Q: The target is a LysR substrate-binding domain-containing protein from Bacteroidota: MIDGLEKGILDIIITPQIVTNPLITFEAFFKETIILIGGKDMDRQAFDHLLKTADYPTIETWLQQQKWYGTTGDMEHLRKFWQLNFNKYPDFRPNYIVPNINSIVRCLSSGKGLAIVPDFLCKNEIENGSVQLLWKGHKPLVNKLYFATRKKNSHLKKSL

The starting design is a 64-residue minibinder: MRTIRILVLAPYPVTRDRAEGMTERTMAKLKKIVKEPARVEFTFRKFGAPPGEGEIHITKILEQ

Structure prediction before any mutation:
Amino acid sequence: MIDGLEKGILDIIITPQIVTNPLITFEAFFKETIILIGGKDMDRQAFDHLLKTADYPTIETWLQQQKWYGTTGDMEHLRKFWQLNFNKYPDFRPNYIVPNINSIVRCLSSGKGLAIVPDFLCKNEIENGSVQLLWKGHKPLVNKLYFATRKKNSHLKKSL
Amino acid sequence: MRTIRILVLAPYPVTRDRAEGMTERTMAKLKKIVKEPARVEFTFRKFGAPPGEGEIHITKILEQ
Repeated sequence: MIDGLEKGILDIIITPQIVTNPLITFEAFFKETIILIGGKDMDRQAFDHLLKTADYPTIETWLQQQKWYGTTGDMEHLRKFWQLNFNKYPDFRPNYIVPNINSIVRCLSSGKGLAIVPDFLCKNEIENGSVQLLWKGHKPLVNKLYFATRKKNSHLKKSL
Repeated sequence: MRTIRILVLAPYPVTRDRAEGMTERTMAKLKKIVKEPARVEFTFRKFGAPPGEGEIHITKILEQ
């Protein structure tokens, strides 16, 4: 991984993993949370009441009965979210497959369905209310990325 | 014009829309750090995948 920085082939590595190296500095860069979103017309109050029960088998069943949007890549987000929150893989597939995650957000802005997406892709739509953040999960599913560069006091690197 | 070469190791499968979003975020950070025009070459790969496998390449011009 960091060999390219040391050899000068790369100027920057953006990576989820910090490693100890005296010639390389790592800086926190980006964090994304994988979240459950719904269209603006989803019955949030009913779902919020259900969450308070902490009856996760019933919560899982309720979610499985809804209409889901996804992409092929969305199966990884859905699987990880399900495993973290229900300790199992989902036993259903999305009802609607769309070309990319941005298309999911647009479809939900019409007031229909559910999806599991990274939060940064729908920040504006959550803020303006066209989609709803329904649940971050029992435990948040977080991806952290670090910005890695050669230290400035190295004579062998090209600094930024 | 200098060239800035960036490798992005994603903790998820790399798709075009994810790569484009990360490119925009990274360019915004670089604009604050780099004081001269630059050609910025991105390589996106899944963390743990061998070099060359499933890569997306994006090139941008950083202007001041």

Where do they meet?

A: The binder's first strand pairs with the target strand carrying Ile12 and Ile14. The following loop reaches the target's Glu32 and Glu76, and the binder's helix lies across target Phe29, Phe30, Leu145 and Phe147. All structures and effects discussed here are a model's predictions, plausible but untested by experiment.

Q: The first candidate edits the binder with Lys29Ala/Leu30Glu/Phe47Asn. Lys29 forms a salt bridge with target Glu27 and rests on target Phe29 and Phe147. Leu30 grazes target Ile12 and Phe147, while Phe47 covers target Pro16 and Gln17. What happens?

A: The combination is predicted to weaken binding greatly, leaving no reliable pose. Losing a salt bridge and an aromatic contact while putting charge beside hydrophobic residues could all contribute.

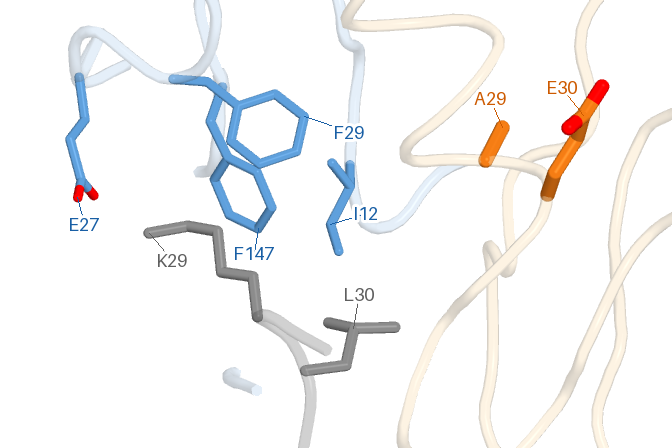
Lys29Ala and Leu30Glu overlaid on the earlier pose near target Ile12, Glu27, Phe29 and Phe147, with old side chains gray, new ones orange and target residues blue. In every panel, a dashed line is a polar contact in that particular model; some don't hold up in repeat predictions, and the text doesn't count them.

Q: What about Leu7Val/Val8Trp/Arg25Trp? Leu7 touches target Leu10, Val8 touches target Ile14, and Arg25 lies on target Phe29 and Phe30.

A: Predicted binding is far weaker. Strand pairing survives, Trp8 extends to target Phe29, Phe30 and Leu145, and Trp25 adds target Phe120, but binder Pro11 and Arg18 lose contacts. Two bulky rings may crowd the interface.

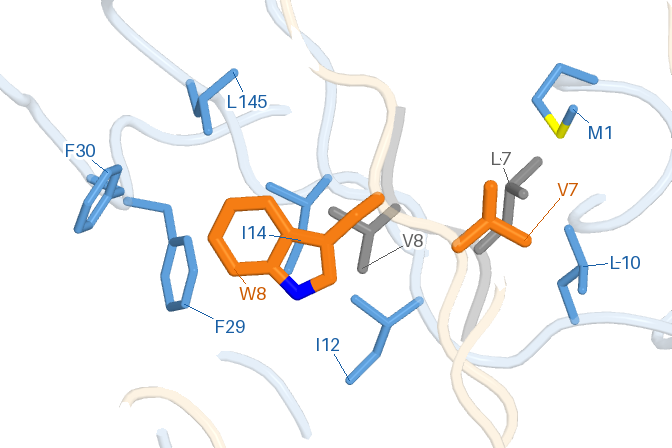
Leu7Val and Val8Trp with target Leu10, Ile14, Phe29, Phe30 and Leu145.

Q: Binder Arg2 hydrogen-bonds to the backbone of target Ser159 and leans on Leu160. How does Arg2Lys fare?

A: Binding is predicted to stay about the same. Lysine only brushes target Leu160, so the lost hydrogen bond seems to matter little.

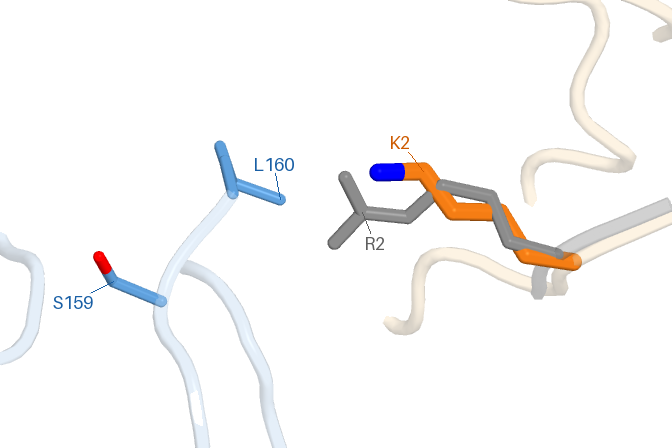
Arg2Lys beside target Ser159 and Leu160.

Q: And Leu9Lys/Leu30Glu/Lys46Arg? Leu9 sits against target Met1 and Thr15, Leu30 skims target Ile12 and Phe147, and Lys46 makes a salt bridge with target Glu76.

A: The model predicts much weaker binding and finds no dependable pose. Two leucines become charged, which may disturb the interface or the binder's fold. Leu30Glu has now appeared in two such results, though never alone.

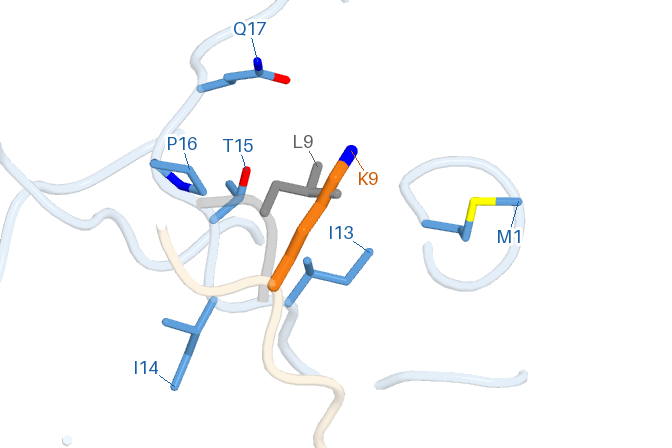
Leu9Lys near target Met1, Ile13, Ile14 and Thr15.

Q: Arg2Ala removes the side chain that reaches target Ser159 and Leu160. What follows?

A: Predicted binding hardly moves. Alanine has no lasting contact with the target, which suggests this end of the binder contributes little.

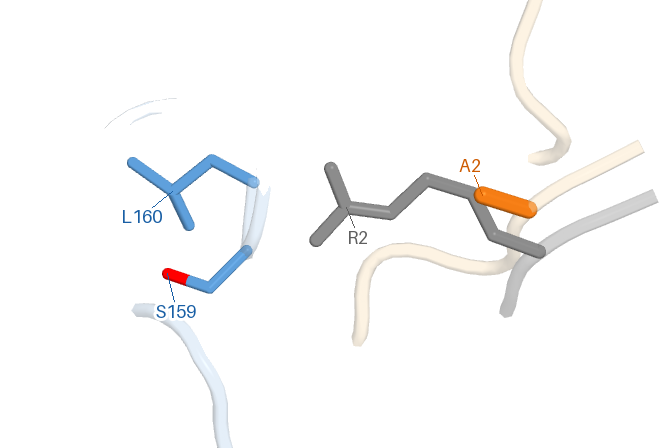
Arg2Ala near target Ser159 and Leu160.

Q: Take Ile4Asn/Leu9Phe/Leu30Ala. Ile4 lightly touches target Asp11, Ile12 and Leu160, Leu9 meets target Met1 and Thr15, and Leu30 just reaches target Ile12 and Phe147.

A: No clear change in binding is predicted. Phe9 adds target Ile13, Asn4 and Ala30 remain marginal, and other contacts come and go. Position 30 apparently can be small, so any trouble with glutamate there may lie in its charge.

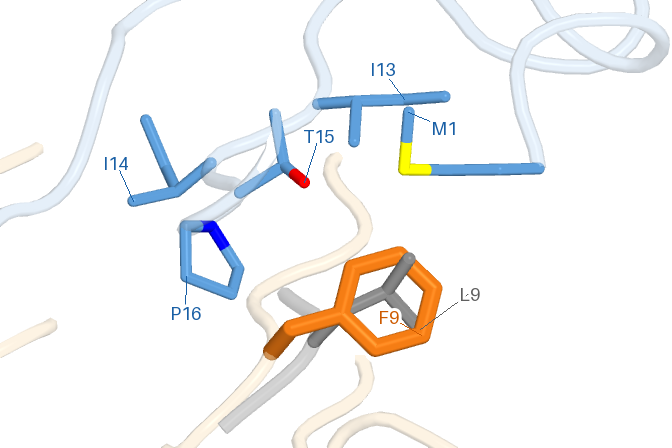
Leu9Phe with target Met1, Ile13 and Thr15.

Q: Does Arg2Gln, a neutral replacement beside target Ser159 and Leu160, make a difference?

A: Essentially none to predicted binding. Glutamine hydrogen-bonds to target Ser159, and binder Val34 also reaches that residue, to no evident benefit.

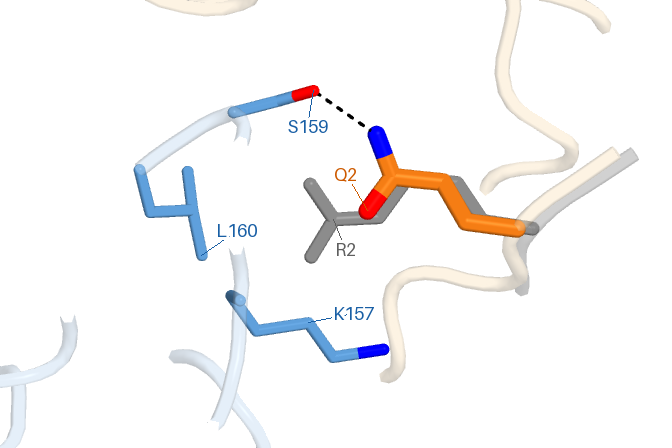
Arg2Gln beside target Lys157, Ser159 and Leu160.

Q: What of Arg2Tyr/Tyr12Lys/Arg25Gln? Arg2 contacts target Ser159 and Leu160, Tyr12 rests on target Glu32, and Arg25 covers target Phe29 and Phe30.

A: Together they are predicted to weaken binding. Tyr2 hydrogen-bonds to target Asp11, Lys12 shifts to target Glu76, and Gln25 scarcely reaches target Phe29. Since position 2 has been tolerant, the lost ring at 12 and thinner packing at 25 are likelier causes.

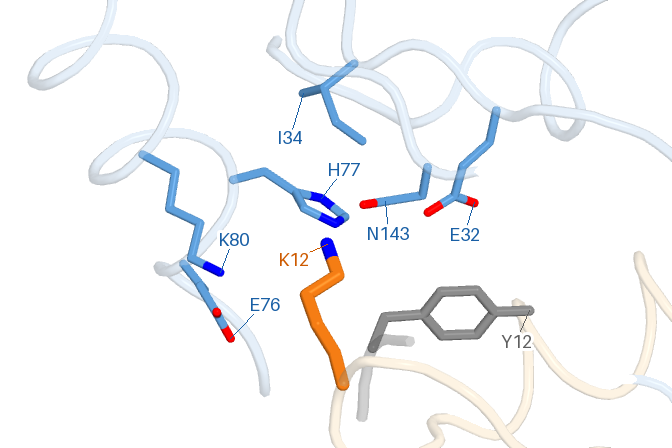
Tyr12Lys among target Glu32, Ile34, Glu76, His77 and Lys80.

Q: Binder Leu7 touches target Leu10, and its backbone hydrogen-bonds to target Ile12 and Ile14. What does Leu7Met do?

A: It leaves predicted binding roughly unchanged. Methionine, similarly hydrophobic, keeps the same contacts.

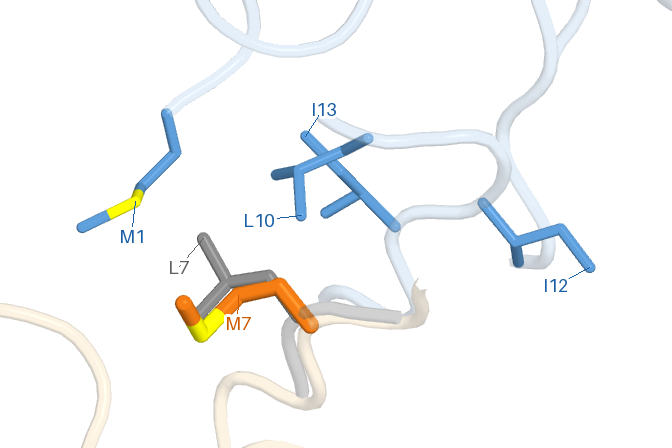
Leu7Met with target Met1, Leu10, Ile12 and Ile13.

Q: Consider Ile4Arg/Arg5Tyr/Val8Leu. Ile4 grazes target Asp11, Ile12 and Leu160. Arg5 touches target Leu10 and pairs through its backbone with Asp11 and Ile12, while Val8 meets target Ile14.

A: A large loss of binding is predicted, with no trustworthy pose. Replacing two beta-branched residues, which suit strands, may unsettle the pairing, but no single edit can be blamed.

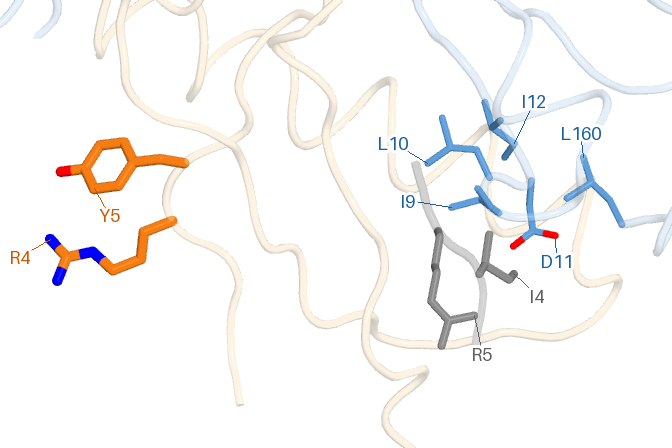
Arg5Tyr and Ile4Arg overlaid on the earlier pose near target Leu10, Asp11, Ile12 and Leu160.

Q: In the binder's helix, Asp17 touches target Asn100 and hydrogen-bonds to the backbone of Ile101. How about Asp17Glu?

A: This is predicted to strengthen binding, and the candidate becomes the working design. Glutamate keeps those contacts, packs against target Ile101 and gains a hydrogen bond to the backbone of Asn102. The extra methylene probably brings its carboxylate closer to the backbone NH groups at the start of this target helix, a favorable place for negative charge.

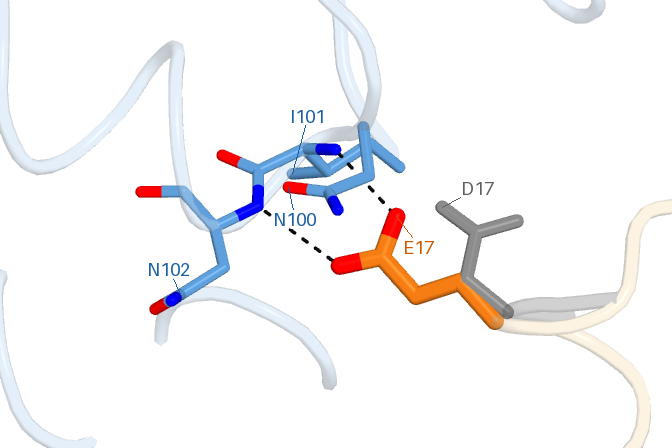
Asp17Glu with target Asn100, Ile101 and Asn102.

Q: With Glu17 in place, what comes of Leu7Trp, where leucine touches target Leu10?

A: Predicted binding holds about level, so Leu7 stays. Tryptophan preserves the strand pairing and also reaches target Met1. The backbone seems more important here than side-chain size.

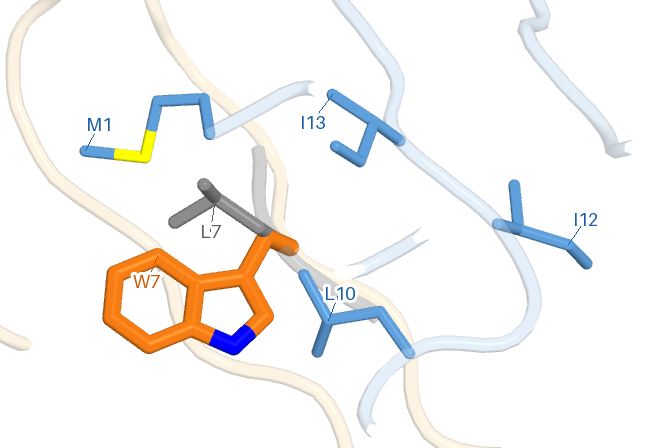
Leu7Trp with target Met1, Leu10, Ile12 and Ile13.

Q: Ala10, at the end of the binder's first strand, has no persistent target contact. What is the effect of Ala10Ser?

A: Stronger binding is predicted, and Ser10 joins the working design. Serine makes no stable target contact either, so direct contacts don't explain the gain. Binder Tyr12 now reaches target Ile34, His77 and Lys80, hinting at a repositioned loop.

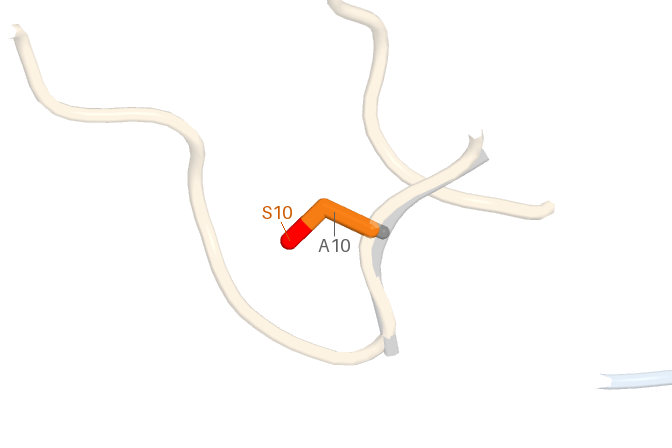
Ala10Ser, with no target residue close enough to be drawn.

Q: And Arg2Met/Ile6Thr/Glu17Gln? Arg2 hydrogen-bonds to target Ser159, Ile6 lies against target Ile12 and Ile14, and Glu17 bonds to the backbone of target Ile101 and Asn102.

A: These are predicted to weaken binding sharply, and no convincing pose emerges. Threonine offers less hydrophobic surface and glutamine lacks the negative charge, so either or both could be responsible.

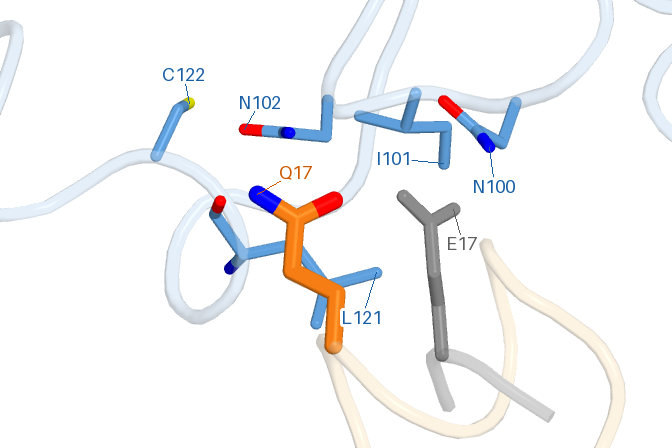
Glu17Gln overlaid on the earlier pose near target Asn100, Ile101 and Asn102.

Q: How does Arg5Val/Leu9Met/Phe47Val compare? Arg5 touches target Leu10, Leu9 touches target Met1 and Thr15, and Phe47 spans target Pro16 and Gln17.

A: Predicted binding is much the same, and the working design stands. Val5 and Met9 preserve their predecessors' contacts, including backbone hydrogen bonds, while Val47 keeps only target Pro16. These positions appear to accept other nonpolar side chains.

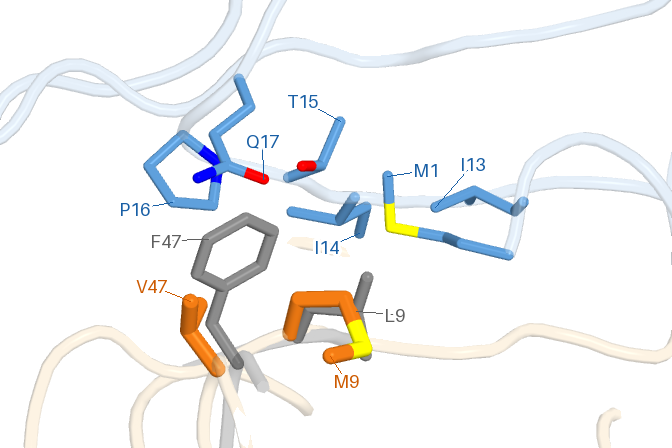
Leu9Met and Phe47Val with target Met1, Thr15, Pro16 and Gln17.

Q: Now Ile4Lys/Glu17Lys/Lys29Phe. Ile4 brushes target Asp11, Ile12 and Leu160, Glu17 engages the backbone of target Ile101 and Asn102, and Lys29 pairs with target Glu27 while lying on target Phe29 and Phe147.

A: Binding is predicted to weaken greatly. Lys4 touches target Asp11. Lys17 contacts target Asn102 and Leu121 but loses the backbone hydrogen bonds, and the new phenylalanine keeps the packing without the salt bridge. Losing both charged interactions is a plausible cause.

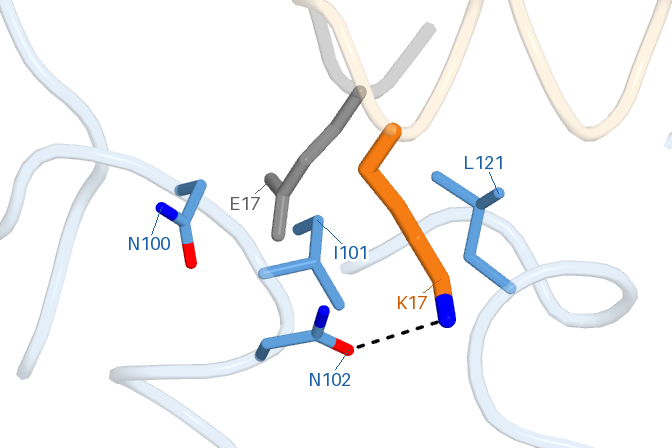
Glu17Lys with target Asn100, Ile101, Asn102 and Leu121.

Q: What about Tyr12Phe/Arg18Trp/Arg25Ile? Tyr12 sits among target Glu32, Ile34, Glu76, His77 and Lys80 and hydrogen-bonds to Asn143. Arg18 forms a salt bridge with target Glu32 and touches Phe120. Arg25 lies on target Phe30 and Phe120, near the positive Lys123.

A: The set is predicted to strengthen binding, and all three enter the working design. Phe12 keeps most of the packing without the hydrogen bond. Trp18 hydrogen-bonds to target Glu32 and meets Phe120, Leu121 and Leu145, while Ile25 covers target Phe29, Phe30 and Phe120. Better hydrophobic coverage and less charge repulsion may explain the gain, though no edit is isolated.

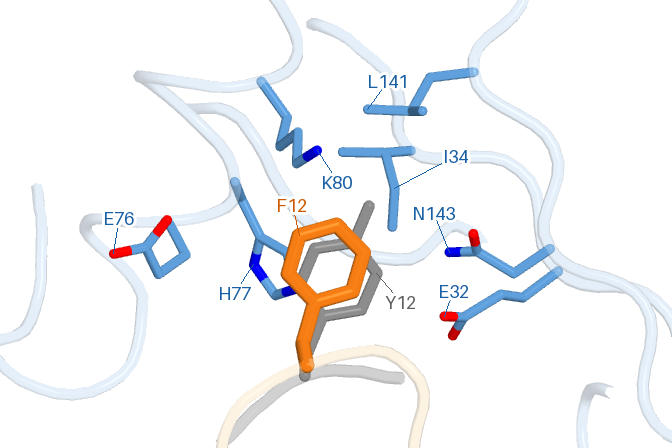
Tyr12Phe among target Glu32, Ile34, Glu76, His77, Lys80 and Asn143.

Q: And Arg2Ile/Val8Tyr/Phe12Tyr? Arg2 now only skims target Lys158, Ser159 and Leu160, Val8 meets target Ile14, and Phe12 contacts target Ile34, Glu76, His77 and Lys80.

A: The prediction is weaker binding, so none is kept. Ile2 has no lasting contact, Tyr8 still touches target Ile14, and Tyr12 regains its hydrogen bond to target Asn143. However, binder Thr26 loses target Ile14 and Lys29 loses its salt bridge, perhaps because the larger ring at 8 displaces the helix.

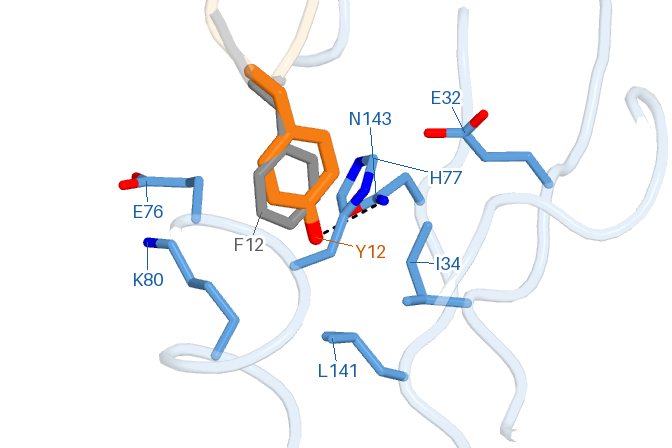
Phe12Tyr among target Ile34, Glu76, His77, Lys80 and Asn143.

Q: Which design is best overall?

A: The one carrying Ala10Ser/Tyr12Phe/Asp17Glu/Arg18Trp/Arg25Ile, predicted to bind far more strongly than the start, with a confidently modelled interface: MRTIRILVLSPFPVTREWAEGMTEITMAKLKKIVKEPARVEFTFRKFGAPPGEGEIHITKILEQ

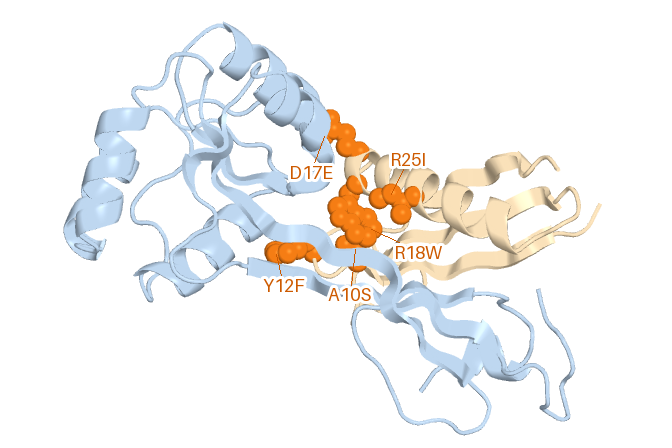
The whole final complex, with the target pale blue, the binder pale orange and side chains that differ from the start as orange spheres.

Q: What does this target want from a binder?

A: The predictions favor a binder strand at positions 5 to 9 paired with the target's Asp11 to Ile14, with Ile6 and a compact Val8 against it. They favor Ser10, an aromatic ring at 12, and glutamate at 17 to meet the backbone of target Ile101 and Asn102. On the binder's helix, Trp18, Met22 and Ile25 cover the hydrophobic patch of target Phe29, Phe30, Phe120 and Leu145, while Lys29 pairs with target Glu27.

Binder position 2 tolerates varied side chains, and 5, 7, 9 and 47 accept other nonpolar ones. The predictions argue against enlarging position 8, placing charge at 9 or 30, and removing the acid at 17 or the lysine at 29, although each of these cautions rests on candidates with several edits.